# Mutations in a nanobody directed at a GFA protein

## Starting design

The starting design is a 116-residue nanobody (VHH) that sits against its target through CDR1 and CDR3. The target is a glutathione-dependent formaldehyde-activating (GFA) protein from Alphaproteobacteria, or possibly one domain of it. All structures and outcomes here are computed, and none is measured in an assay.

Target sequence: MTEQLTGGCACGAVRYEADGEIEFSFNCHCRKCQQATGTGHSSAFAVATSQVQFHGEIREYKASSDNGAATYSGFCPTCGSPLTSRTERFPDRIYIHAATLDDPSHFSPAFTVFEEAAQPWDPPMKELEAAPR

Starting nanobody: QVQLVESGGGLVQPRGSLRLSCAASGFDDYLVKASWYRQAPGKEREMVSTISSDGGRTNYSDSVKGRFTISRDNAKNTVYLHMNSLKPEDTAVYYCNALFLYESPWGQGTQVTVSS

Predicted complex (target, then binder):
Amino acid sequence: MTEQLTGGCACGAVRYEADGEIEFSFNCHCRKCQQATGTGHSSAFAVATSQVQFHGEIREYKASSDNGAATYSGFCPTCGSPLTSRTERFPDRIYIHAATLDDPSHFSPAFTVFEEAAQPWDPPMKELEAAPR
Amino acid sequence: QVQLVESGGGLVQPRGSLRLSCAASGFDDYLVKASWYRQAPGKEREMVSTISSDGGRTNYSDSVKGRFTISRDNAKNTVYLHMNSLKPEDTAVYYCNALFLYESPWGQGTQVTVSS
């Protein structure tokens, strides 16, 4: 049996449990991820939405896209911790920021996306290949 | 909108070989992994092989291990399935599936027929 993944926001008002395996893990250097996290890149893992249970309120910021479906950046409204990312195009998948894990060692990124948008003070991880576009 | 186009199917004799291709176009997204599936008449679609976006992790169903090889050419946005030692049981429509960050499209399929 796969061990259950758990995590939450900094203040504890939002918690989650995920019963499924991580589908994949990655680092993203795009500007939206930089702004959503307040860092040089996001680190996120994907799980099936049906395999994760959230407790507490997650508030979402909807990012309008000229080119596609809306994306939603979820955060704790009490402490502001970024928690999730999802897109209406892919409702069966949810991305969770790796820093919310109770045990962050479960996170092992396999690739980088948008490395061309990386800031000079936060270069992409050398051991990772850029995902093909 | 993303388009996946399979090619390379056909009629082949037992113990023959074929190379299937899956070419991706029209996307502004990142490939996470690519997969080949097949569906024989009267059977459910089954996984044949997968390859990760970096090409370093491959998986094969037990029925094709040692005979089929999945590979990719990132410059051409193309995934290949090299099929060797083909058997009549390999007769099926072969489908390409790509898992991107924002969608997971399927190709139209290509027919592989191994004469009995």

Numbering runs sequentially along each chain rather than following an antibody scheme. In CDR1, Y30 lies against target V113 and F114 and hydrogen-bonds to the F114 backbone, while V32 meets target F24 and F111. In CDR3, L101 nestles among target F24, F26, Y95 and V113, with its backbone hydrogen-bonded to Y95. Nearby, L99 contacts target F24 and F90, and Y102, E103 and S104 rest on target T87, R89 and F90, respectively.

Each variant is built on and compared with the template, meaning the best design so far. Mutations always refer to the nanobody.

## Y30L/S53K/Y102F

The Y30L/S53K/Y102F substitution reduces predicted affinity for the target. The variant cannot be placed reliably, so its contacts are unknown. Leucine lacks the hydroxyl with which Y30 can bond to target F114, lysine adds charge where CDR2 grazes target P132, and phenylalanine removes a hydroxyl near target T87. Any of these could contribute, and the starting design remains the template.

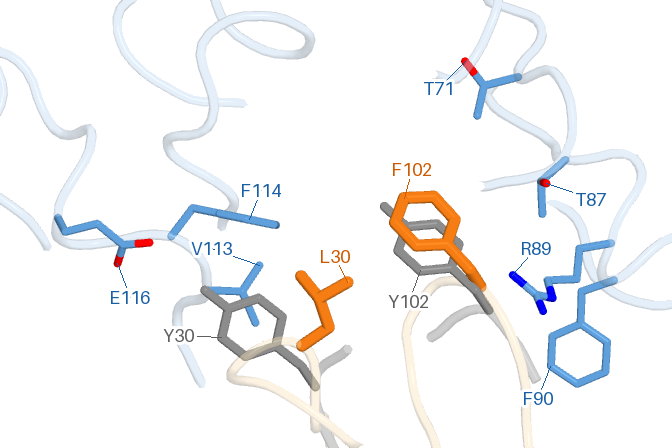
Y30L and Y102F near target V113, F114 and T87, with old side chains in gray, new ones in orange and target residues in blue. The close-ups each come from a single predicted structure, whose polar contacts are dashed; some don't hold up in repeat predictions, and the text doesn't count them.

## D29E/Y30F/D54E

In the presence of D29E/Y30F/D54E, modelled binding appears diminished, and the template is unchanged. Again no dependable complex emerges. D29 in CDR1 and D54 in CDR2 have no persistent target contacts, and both mutations preserve their charge. Y30F keeps the ring but cannot form the side-chain hydrogen bond to target F114, which makes it a plausible, though unisolated, cause.

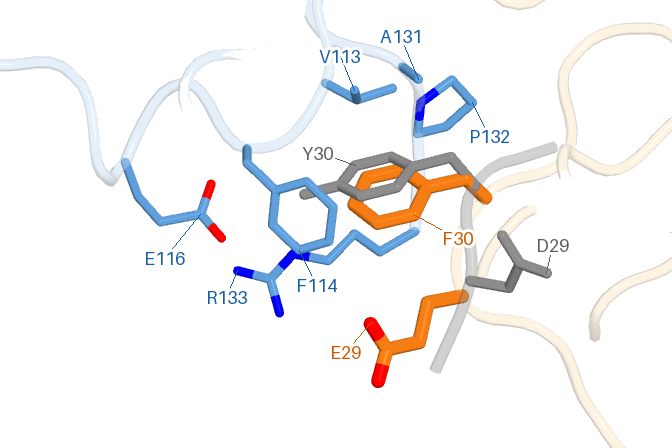
Y30F and D29E, shown with target V113, F114, P132 and R133.

## F100W/L101V/Y102W

For the F100W/L101V/Y102W variant, the predicted result is a loss in binding relative to the template, which is retained. Its position on the target is uncertain. The shorter, branched valine may fill the aromatic pocket of L101 poorly, while the tryptophans add bulk where F100 brushes target F90 and Y102 meets target T87. These effects cannot be separated.

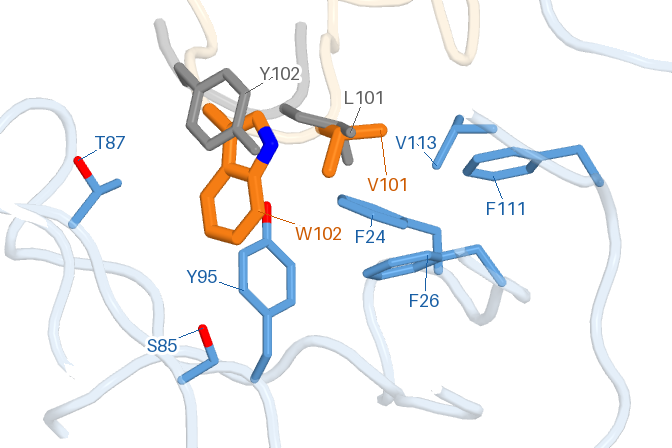
L101V and Y102W, shown with target F24, F26, T87 and Y95.

## D54V

As a result of D54V, predicted affinity is gained. Whereas the aspartate makes no lasting contact, V54 settles against target F111, E129 and A131. A small nonpolar side chain probably suits the phenylalanine and alanine, and it also removes a negative charge near E129. D54V enters the template.

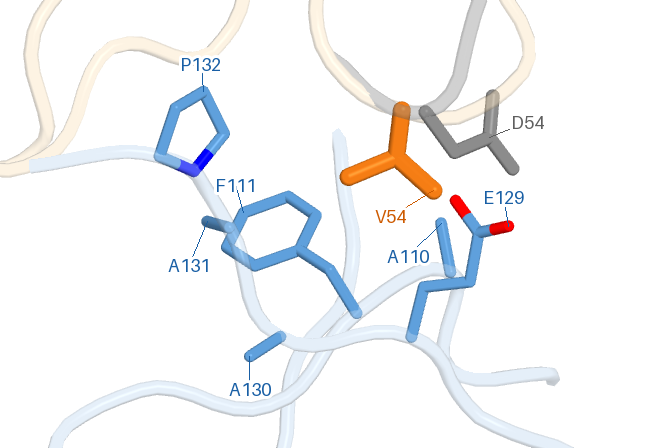
D54V beside target F111, E129 and A131.

## S52W

S52W, when placed in the template, favorably shifts computed binding and is carried forward. The CDR2 serine does not engage the target consistently, but the larger tryptophan reaches target F24, plausibly adding aromatic packing. Elsewhere, nanobody K33 forms a salt bridge with target E23, the Y102 backbone hydrogen-bonds to target T87, and L101 loses contact with F24. The benefit may therefore involve a wider adjustment.

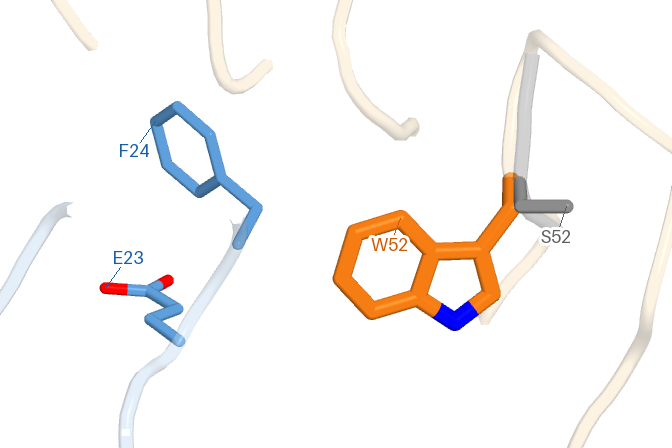
S52W beside target E23 and F24.

## Y102V/E103G

If Y102V/E103G is introduced, binding is expected to improve. V102 contacts target T87 and R89, although the backbone hydrogen bond to T87 is gone. G103 gives up the glutamate's salt bridge with R89 and only skims target F90. L101 regains target F24, while the W52–F24 contact and K33–E23 salt bridge disappear.

Smaller side chains and a more flexible backbone may let CDR3 seat better, but neither mutation can be credited alone. Both join the template.

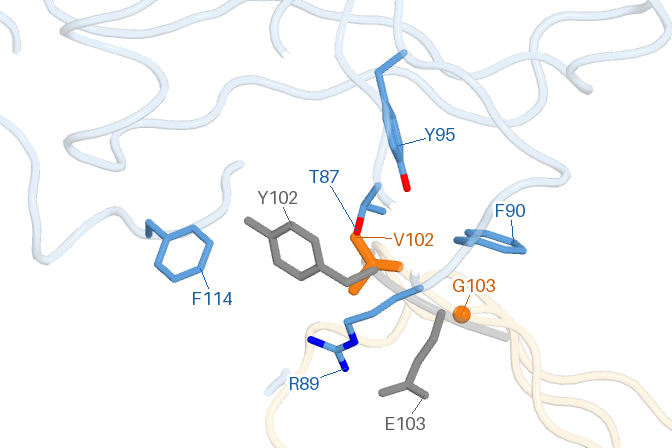
Y102V and E103G near target T87, R89 and F90.

## F27I/Y30D/L101W

The F27I/Y30D/L101W substitution sharply reduces predicted affinity and is discarded. No trustworthy placement is obtained. In the template, F27 lightly meets target R133, and Y30 now spans target V113, F114, A131 and R133. Aspartate would bring charge to that partly nonpolar surface, while tryptophan could crowd the L101 pocket, so two central contacts may be disturbed at once.

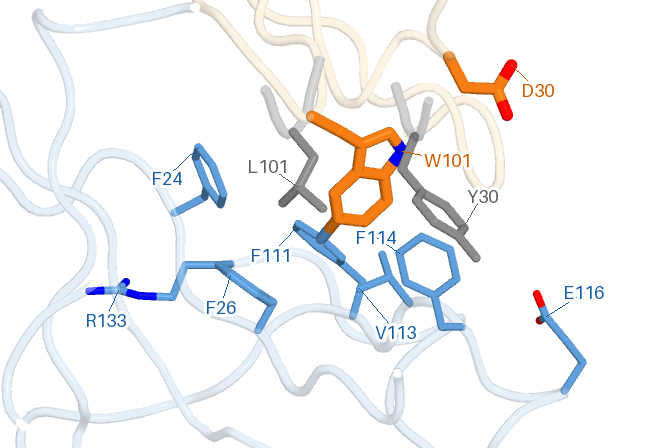
Y30D and L101W, shown with target F24, F26, V113 and F114.

## S53A/R57K/F100L

In the presence of S53A/R57K/F100L, modelled binding appears enhanced, and all three mutations are kept. A53 lies against target P132 as the serine did, position 57 in CDR2 stays clear of the target, and L100 remains at the margin of target F24 and F90. A salt bridge between nanobody D28 and target R133 is lost, as is the V102 contact with target T87. The contacts do not explain the gain.

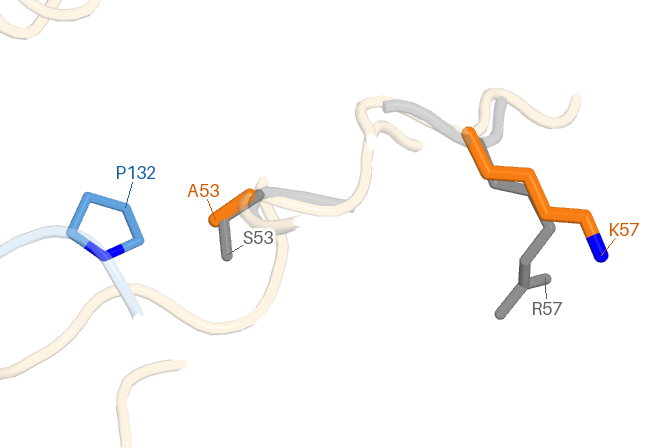
S53A and R57K, shown with target P132.

## F27Y/Y30L/L100I

For F27Y/Y30L/L100I, the predicted result is a large loss in binding, so the template stands. Y27 does not maintain the phenylalanine's contact with target R133. L30 touches target F111, V113 and A131, but loses R133 and F114, including the hydrogen bond. The backbone bond between nanobody L31 and target P132 also disappears.

In CDR3, the I100 and L101 backbones bond to target R93 and V102 regains target T87, but L99 leaves target F90 and L101 leaves V113. The pattern suggests a loosened CDR1 and a shifted CDR3, without singling out one mutation.

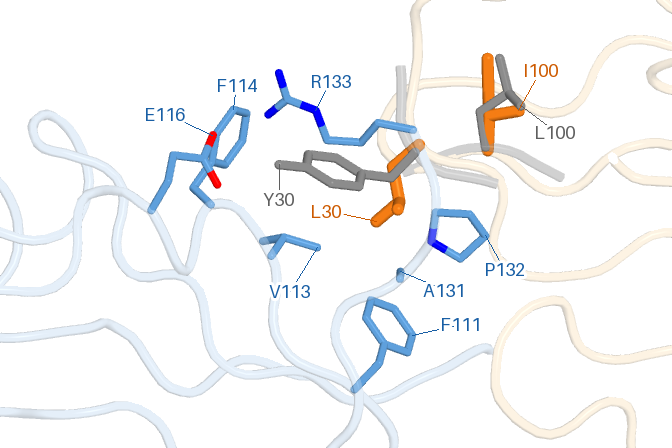
Y30L and L100I, shown with target F111, V113, F114 and A131.

## L99V

As a result of L99V, predicted affinity is neither clearly gained nor lost, and the template keeps leucine. The shorter valine retains target F24 but no longer reaches F90. W52 returns to F24, and the L100 and L101 backbones hydrogen-bond to target R93, which may offset the lost packing.

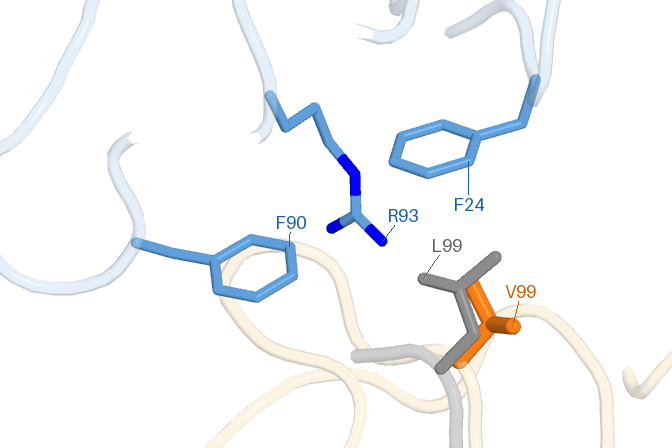
L99V near target F24, F90 and R93.

## L99F

L99F, when placed in the template, unfavorably shifts computed binding and is not adopted. The ring contacts target E23, F24 and R93, and loses F90. The same W52 contact and R93 hydrogen bonds appear as with valine. Since valine also loses F90 at no clear cost, the likelier problem is the ring's bulk or its position beside charged residues.

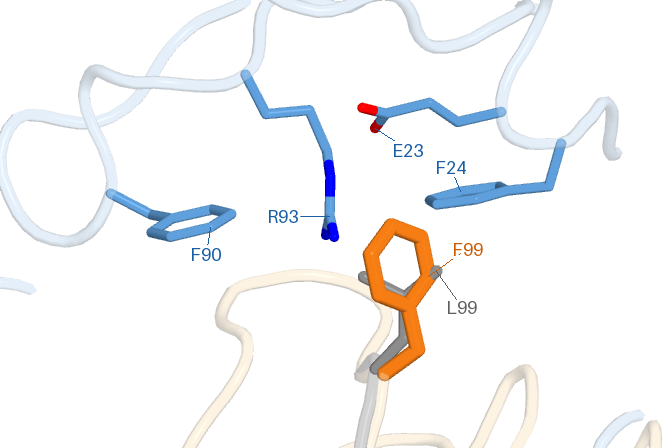
L99F among target E23, F24, F90 and R93.

## Y30P

If Y30P is introduced, binding is expected to weaken, so the template retains tyrosine. Proline still meets target V113, F114 and R133, but loses A131 and the hydrogen bond to F114. Added contacts of W52 with target F24 and of L101 with target Y95 do not compensate. This single mutation supports a role for the tyrosine's reach and hydroxyl, although proline may also constrain CDR1.

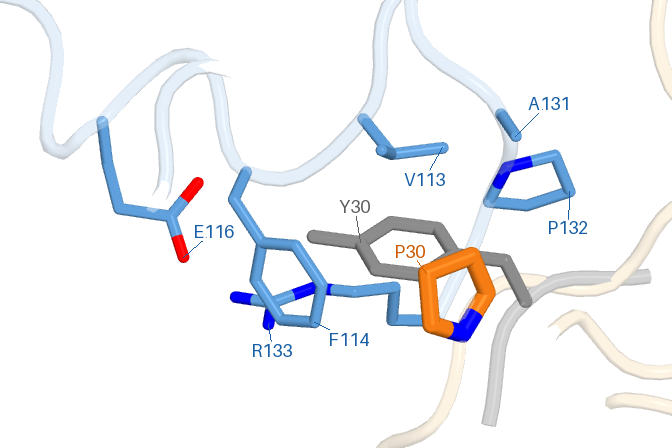
Y30P beside target V113, F114, A131 and R133.

## G103D

The G103D substitution reduces predicted affinity, and glycine stays. Where glycine only grazes target F90, aspartate lies against target R89 and forms a salt bridge with it, while V102 loses its own R89 contact. An exposed ion pair may be worth less than the valine packing or glycine flexibility it replaces. This agrees with the earlier gain when E103 was removed alongside Y102V.

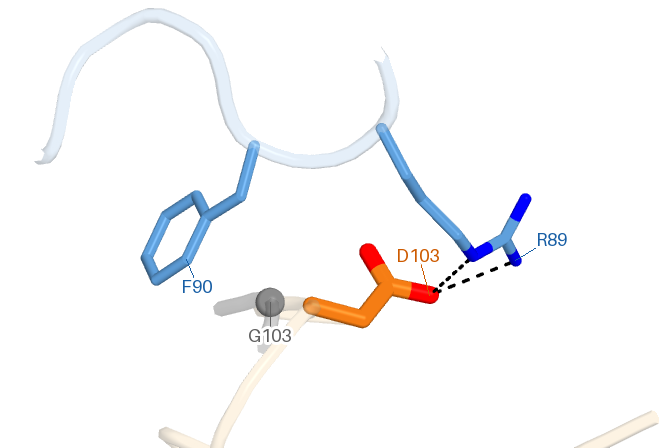
G103D beside target R89 and F90.

## L101W

In the presence of L101W alone, modelled binding appears diminished, leaving the template as it is. Tryptophan keeps the leucine's contacts with target F24, F26 and V113 and the backbone bond to Y95, and extends to target C28, F111 and F114. The backbones of L100, W101 and G103 also bond to target R93. However, V54 loses F111 and L99 loses target F90, suggesting that the large ring gains its contacts by displacing other parts of the interface.

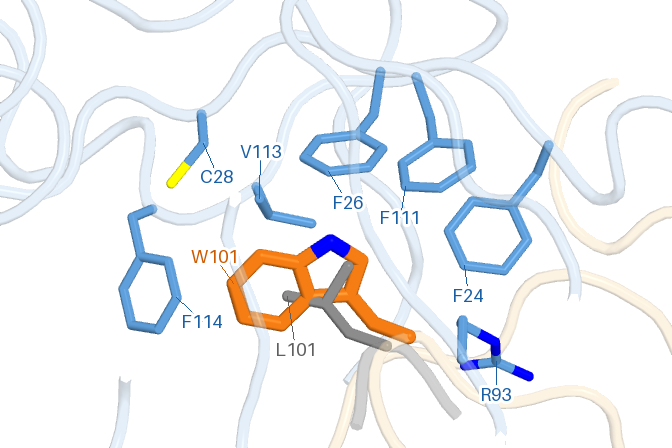
L101W among target F24, F26, C28, F111, V113 and F114.

## Y30N/L101A/V102N

For Y30N/L101A/V102N, the predicted result is a large loss in binding relative to the template, and the mutations are dropped. The complex cannot be modelled with confidence. N30 lacks the ring that covers target V113 and F114, A101 would leave the aromatic pocket largely empty, and N102 makes the contact with target R89 polar. Lost nonpolar packing is a likely cause, though the individual shares are unknown.

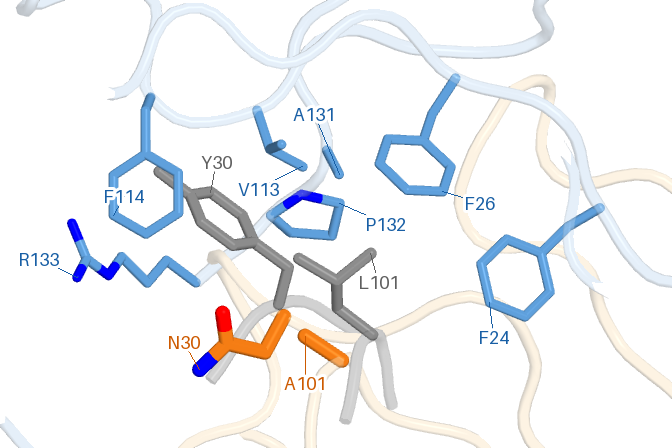
Y30N and L101A, with the variant laid onto the earlier design's pose, near target F24, F26, V113 and F114.

## Final design

The best design overall carries S52W/S53A/D54V/R57K/F100L/Y102V/E103G. Its predicted binding is far better than that of the starting design, and its interface is modelled with confidence.

Final nanobody: QVQLVESGGGLVQPRGSLRLSCAASGFDDYLVKASWYRQAPGKEREMVSTIWAVGGKTNYSDSVKGRFTISRDNAKNTVYLHMNSLKPEDTAVYYCNALLLVGSPWGQGTQVTVSS

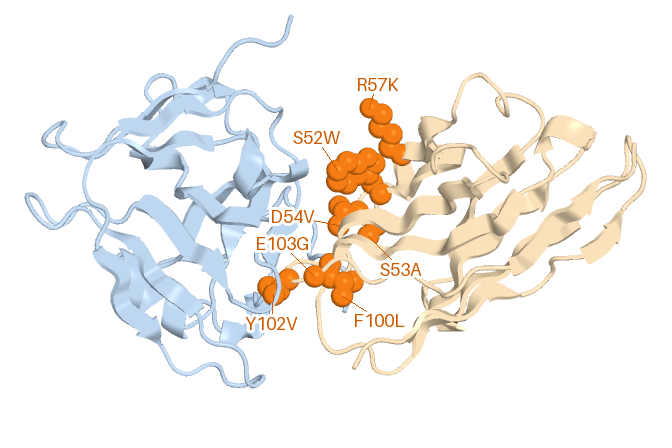
The final complex, with the target in pale blue, the nanobody in pale orange and side chains that differ from the start as orange spheres.

## What the predictions favor

The predictions favor a largely nonpolar interface built around nanobody Y30 and L101. Position 30 prefers tyrosine, which covers target V113, F114, A131 and R133 and bonds to the F114 backbone. Every variant replacing it fares worse, although only proline is tested alone. Position 101 suits a medium aliphatic side chain against target F24, F26 and V113, with its backbone bonded to Y95.

Around these anchors, position 54 favors valine over aspartate beside target F111 and A131, and position 99 accepts leucine or valine against target F24. Valine at 102 with glycine at 103 suits the edge near target R89. Tryptophan at 52 helps when introduced, although its F24 contact does not persist. The final interface also retains F27 on target R133, the L31 backbone bond to P132, V32 on F24 and F111, A53 on P132 and S104 on F90.

The predictions argue against large aromatic residues at 99 or 101 and against aspartate at 103. On this target, extra contacts or a new salt bridge do not by themselves improve predicted binding, particularly when existing packing is lost.